# Binding a DUF6457 protein with a helical minibinder

The binder covers a largely helical surface of its target, a DUF6457 domain-containing protein from Streptosporangiaceae, where nonpolar side chains and exposed glycines lie beside several arginines. All structures and outcomes here come from computed predictions, not measurements, and real binding may differ.

Target sequence: MNVLEEWTERVCRELGIDPTQVDRTLVLDLTRDVAHGVARPAAPLTAYLLGLAQGAGTAGPDAAGRLSRMAKDWAAETAETVSAETPSAETPTTETPSDT

Starting binder, 74 residues: SMMEKILKQVIKTLEDTVEDVKDLLEPEVINLIRMFISELKVLLKQGKYKVVAAGARNLMLAIEILVQDAKDNQ

The two are predicted to dock like this:
């Protein structure tokens, strides 16, 4: 059991932050998506900034999901080796010739 | 205040965790995490408890997955 996770959940409840809005799995998946799709240093940056926004009440709906999608889109753009800005590329081995 | 005392302990745990895992992660990643911890201390002094709690929680989760990735790739 993660003592720090349980303590943080109690702190969130005390402060009036709804702990069900801060889904552990969504944050972990976001962090993984950013680390693998953007860069490893970007992972703690993105997770941290999301946390600041969640605590300030400015994150909006599905913030972790939106950021995860951005990370996957970034990865697809990088993998294409040309400036194609398609938000849908999830294929890790796509060798598109520059028009996706 | 009670909230400030609790959040200082959360930040201390973050600092201890970083020292425990600093050899498992890239120096650039560790340096960024340390900078974020310093920012959390500033925000705590400003009384921004909700921001500190959520930022600290997400930062700890990010460290957890990055460490797991490092162990999986050994």

Each mutant is made from the working design, the best so far, and compared with it. Residues belong to the binder unless marked as the target's.

## The middle of helix 3 and its flanks

Q: Suppose N58->W + A62->Q were present. Would the predicted binding be poorer?

A: Yes, far poorer. On helix 3, N58 rests against target V27, A47 and G51, hydrogen bonding to the target's Q54 and A47 backbone, while A62 meets target P44. The mutant cannot be placed reliably, perhaps because larger side chains do not fit here.

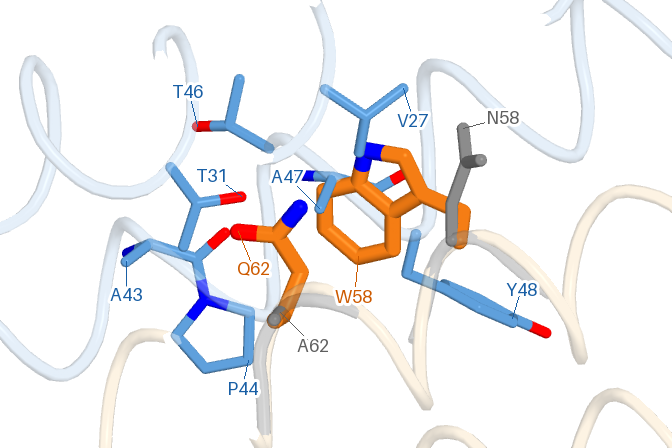
N58->W + A62->Q laid onto the working design's pose, with old side chains gray, new ones orange and target residues, including V27, P44 and A47, blue. Only one of the repeated predictions is pictured each time, with dashes for its possible hydrogen bonds; the text goes by what most predictions agree on, which may be fewer bonds.

Q: Would L32->F + N58->I be expected to disrupt binding?

A: Yes, severe disruption is predicted, with no dependable pose. L32 on helix 2 normally touches target P41. Isoleucine cannot make the side-chain hydrogen bonds of N58, a plausible cause, although phenylalanine may contribute.

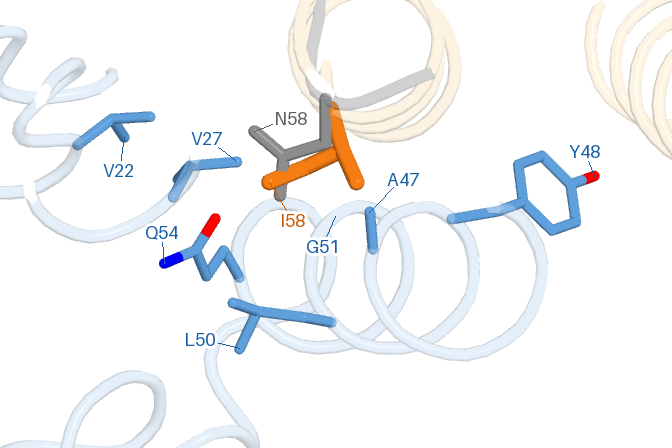
N58->I overlaid on the working design's pose near target V27, A47 and Q54.

Q: Does E39->G + E64->K + D69->S make the modelled association less stable?

A: Yes, much less stable in the model, which finds no convincing arrangement. E39 had hydrogen bonded to target Y48, D69 had formed a salt bridge with target R40, and E64 had grazed target N2 and R24. Removing acids and adding lysine near arginines may be unfavorable.

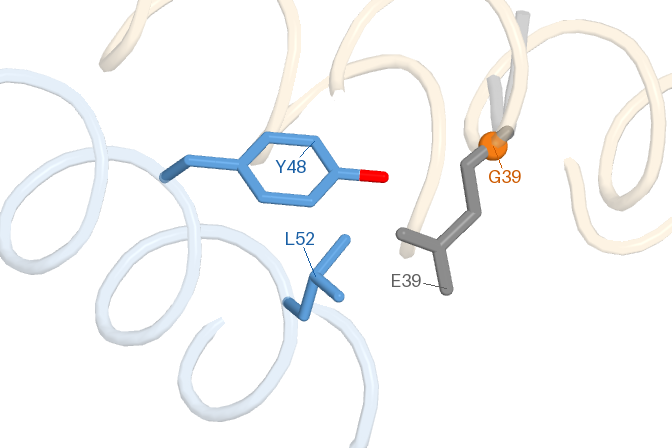
E39->G overlaid on the working design's pose beside target Y48 and L52.

Q: If we introduced K50->E + G55->L, should we expect the binder to improve?

A: No, expect a steep decline. K50 lies against target I17 and G55, while the binder's own G55 skims target Y48, G51 and L52. Leucine may crowd that close approach, but the mutant's placement is uncertain and the charge reversal could also matter.

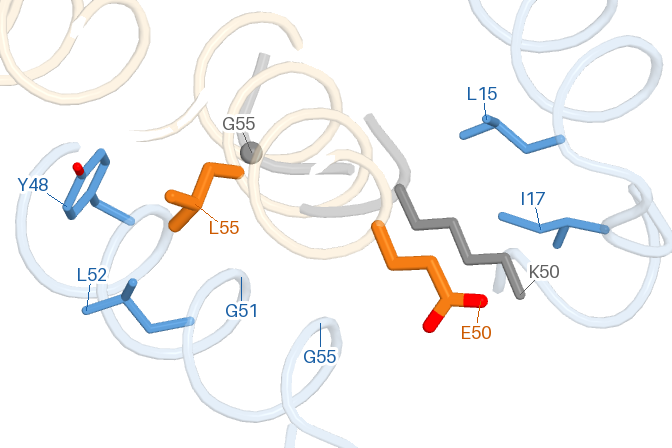
K50->E + G55->L with target I17, Y48, G51 and L52.

## Helix 2 and the edges of the interface

Q: Does E39->D + A53->G do anything to predicted binding?

A: Not really, it comes out neutral, and the working design stays. Aspartate, though shorter, keeps the hydrogen bond and packing with target Y48. A53 only brushed target V11 and L15, so glycine probably sacrifices little.

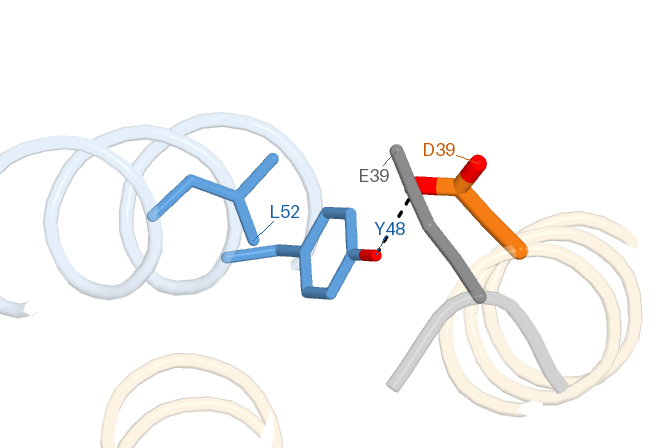
E39->D beside target Y48 and L52.

Q: What does L7->R + V51->E do to the modelled interaction?

A: Nothing notable; the interaction is predicted to hold, and neither mutation is kept. Like valine, E51 lies against target L52, G55 and A56, presumably using its nonpolar stem. On helix 1, position 7 loses a faint touch with target V11, and M3 and V10 let go of target L15 and W7, suggesting that these contacts matter little.

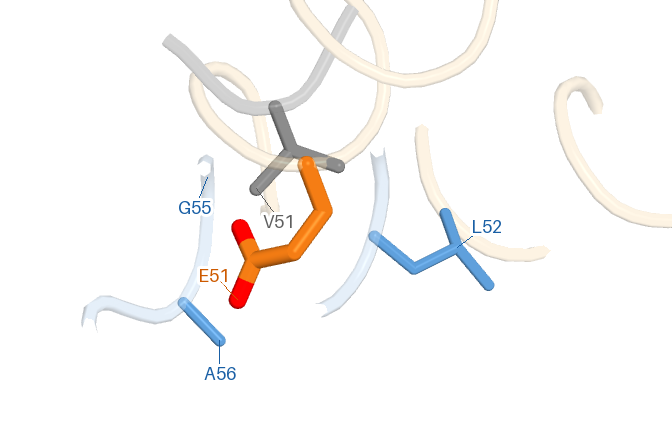
V51->E with target L52, G55 and A56.

Q: Suppose F36->L + E64->D were present. Would we predict a poorer binder?

A: No, a better one, and both mutations enter the working design. L36 keeps target L45 and Y48 but gives up target P44, while L32 gains target L45. However, several other contacts lapse and D64 sits near the like-charged target E5, so the contacts do not readily explain the gain.

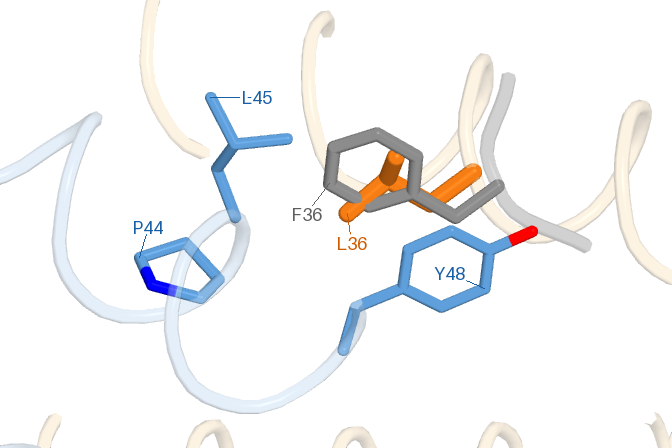
F36->L with target P44, L45 and Y48.

Q: Would E28->K + L32->E + L59->F disrupt binding in the model?

A: Yes, predicted binding suffers greatly. K28 retains only a light touch on target P41, and E32 leaves that proline while keeping target L45. F59 settles against target P44, which A62 loses. A charge on this nonpolar patch or crowding by phenylalanine could be responsible.

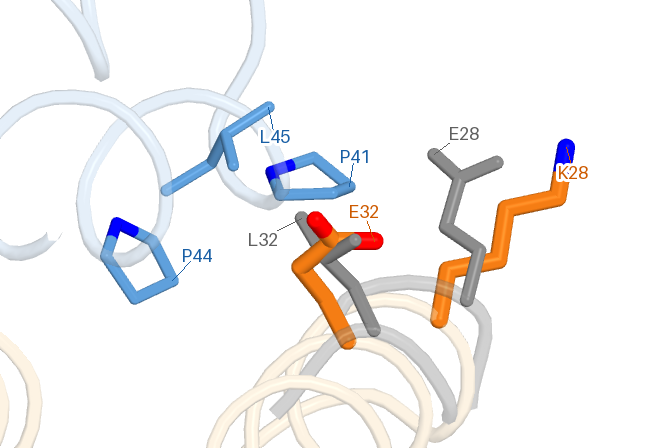
E28->K + L32->E with target P41, P44 and L45.

Q: Does E39->I make the computed association less stable?

A: Yes, it is predicted to be less stable. Isoleucine trades the hydrogen bond to target Y48 for nonpolar contact. New contacts elsewhere, including a bond from the L36 backbone to that tyrosine, do not rescue it. Since aspartate was tolerated, an acidic side chain seems to suit this position.

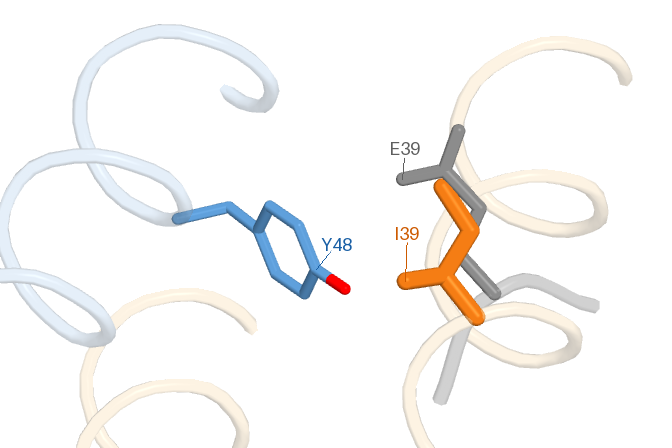
E39->I beside target Y48.

## Along helix 3 and its neighbors

Q: If we introduced I65->W, should we expect the binder to improve?

A: Yes, improvement is expected, and W65 is carried forward. Isoleucine touched target L28, T31 and R32; tryptophan covers target T31, R32 and A35. Its broad ring probably suits this stretch of helix. D69 also regains its salt bridge with target R40, and D64 is no longer close to target E5.

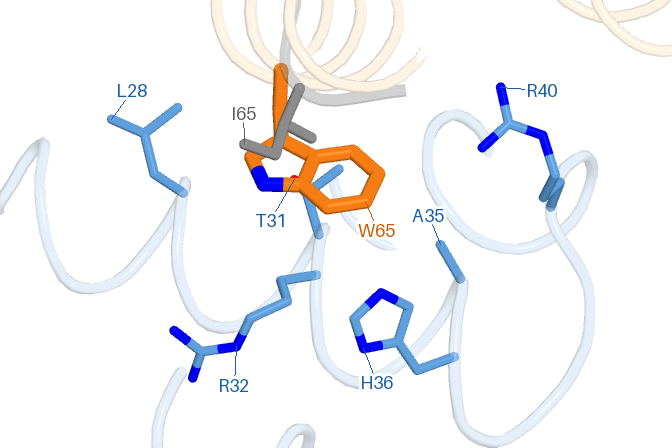
I65->W with target L28, T31, R32 and A35.

Q: Does L43->M + R57->T + A62->I do anything to predicted binding?

A: Yes, it sharply weakens it in the model, leaving no trustworthy pose. L43 had met target L52, R57 had lain along target T8 and V22 and bonded to the latter's backbone, and A62 had faced target P44. Both mutants that enlarge A62 fare badly, suggesting limited room, though neither isolates it.

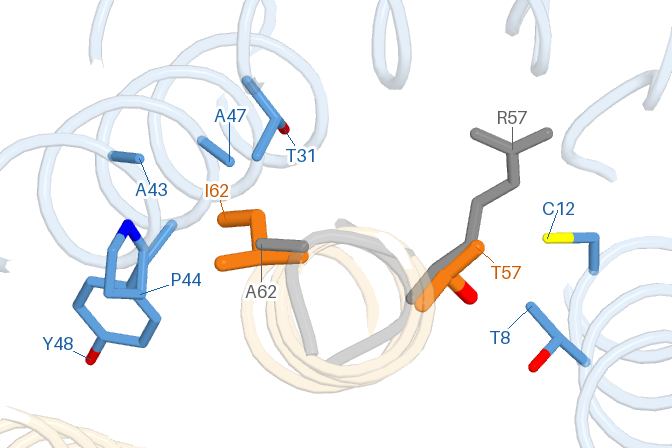
R57->T + A62->I overlaid on the working design's pose near target T8, P44 and A47.

Q: What does E28->Y + N58->M do to the modelled interaction?

A: It is predicted to loosen it. Y28 makes fuller contact with target P41, and M58 still fits against target V27, A47 and G51. But the hydrogen bonds of N58 vanish, as does that from R57 to target V22. Packing alone seems a poor substitute, consistent with the other replacements of N58.

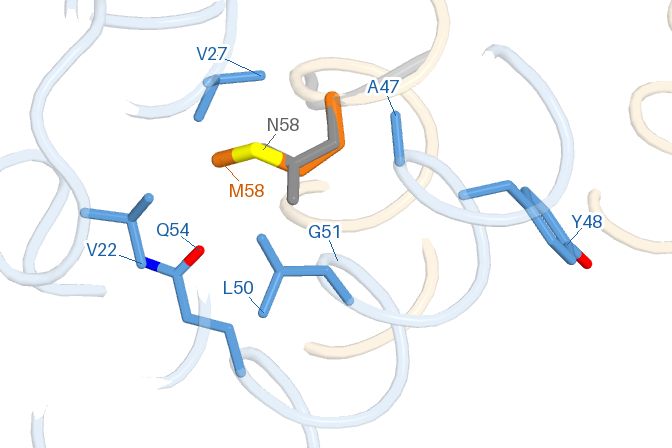
N58->M with target V27, A47, G51 and Q54.

Q: Suppose L32->V + A53->E + D64->L were present. Would the predicted binding be poorer?

A: No, better, and all three join the working design. V32 only brushes target P41 and L45, where leucine had packed; L36 gains target P44, and L43 loses target L52. Neither E53 nor L64 contacts the target steadily. The contacts leave the improvement unexplained, and no single mutation can take the credit.

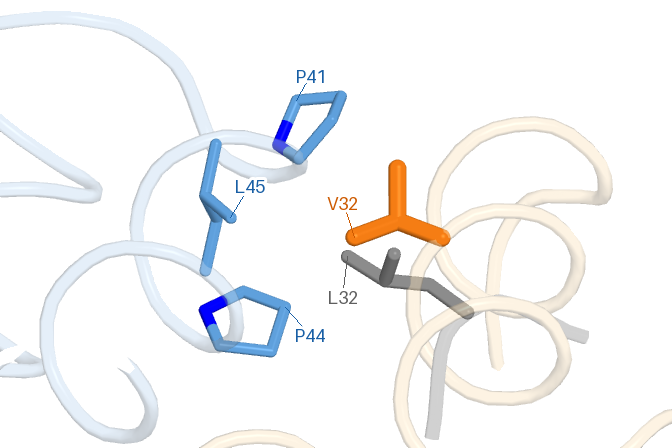
L32->V with target P41, P44 and L45.

Q: Would E28->H + L59->F + L61->A be expected to disrupt binding?

A: Yes, a large loss is predicted. L61 fills a patch formed by target R24, V27 and L28 that alanine scarcely reaches. H28 slips back from target P41, while F59 gains target P44. Lost nonpolar coverage is a likely contributor, though F59 also appeared in an earlier poor mutant.

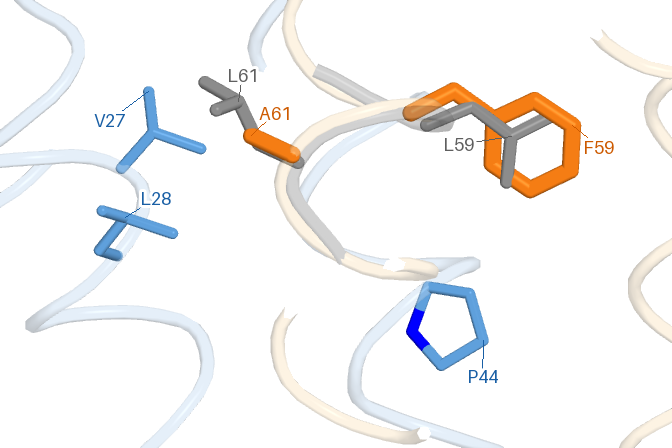
L59->F + L61->A near target V27, L28 and P44, with the old binder laid onto the new pose.

## Around target Y48

Q: Does G55->L make the modelled association less stable?

A: Yes, predicted stability falls steeply. Leucine presses on target Y48, G51 and L52, which glycine merely skimmed, but V51 loses target L52 and A56, and N58 loses target G51. The added bulk appears to prop the helices apart, which could also explain the earlier result with K50->E + G55->L.

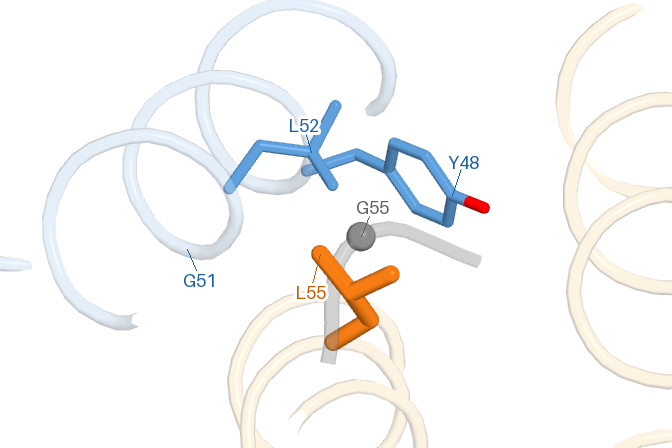
G55->L with target Y48, G51 and L52.

Q: If we introduced L36->Q + E39->F, should we expect the binder to improve?

A: No, expect a decline. Q36 keeps target Y48 and hydrogen bonds to the target P44 backbone, but loses leucine's packing against target P44 and L45. Position 39 only grazes target Y48, before and after. The new bond may not repay the cost of putting a polar group on a nonpolar patch, though F39 could share the blame.

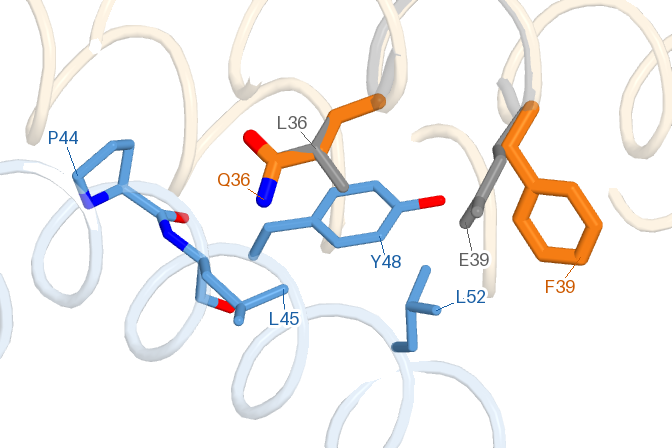
L36->Q + E39->F near target P44, L45 and Y48, with the old binder laid onto the new pose.

## The whole interface

The best design overall carries L32->V + F36->L + A53->E + E64->L + I65->W relative to the start, and is predicted to be a far better binder.

Final sequence: SMMEKILKQVIKTLEDTVEDVKDLLEPEVINVIRMLISELKVLLKQGKYKVVEAGARNLMLAILWLVQDAKDNQ

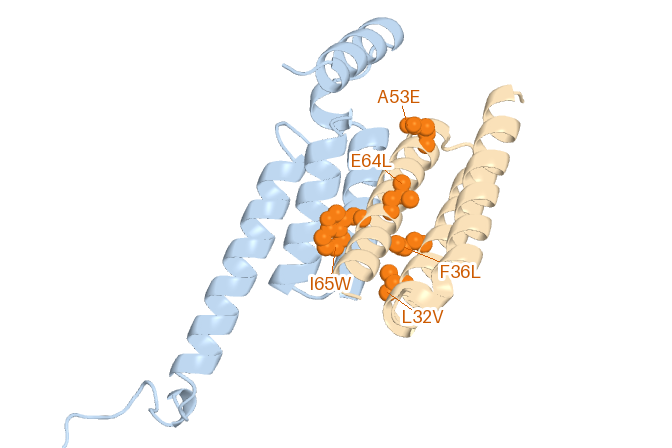
The final complex, with the target pale blue, the binder pale orange and side chains that differ from the start as orange spheres.

The predictions favor an interface carried by helices 2 and 3. On helix 3, they favor glycine at 55 for a close approach and tryptophan at 65 over target L28, T31, R32 and A35, each supported by a single mutation. Combined mutations suggest keeping asparagine at 58 for hydrogen bonds to target A47 and Q54, leucine at 61 against target V27 and L28, and a small alanine at 62 facing target P44.

On helix 2, the favored design places nonpolar V29, I33, L36 and L40 along target P41, P44, L45 and Y48, and keeps an acid at 39, although its hydrogen bond is not always present. Nearby, the acidic E26 and D69 pair with target R40. The predictions argue against bulk at 55 and isoleucine at 39 and, less directly, against enlarging A62, shrinking L61, replacing N58 with a nonpolar residue, or putting polar side chains at 32 and 36.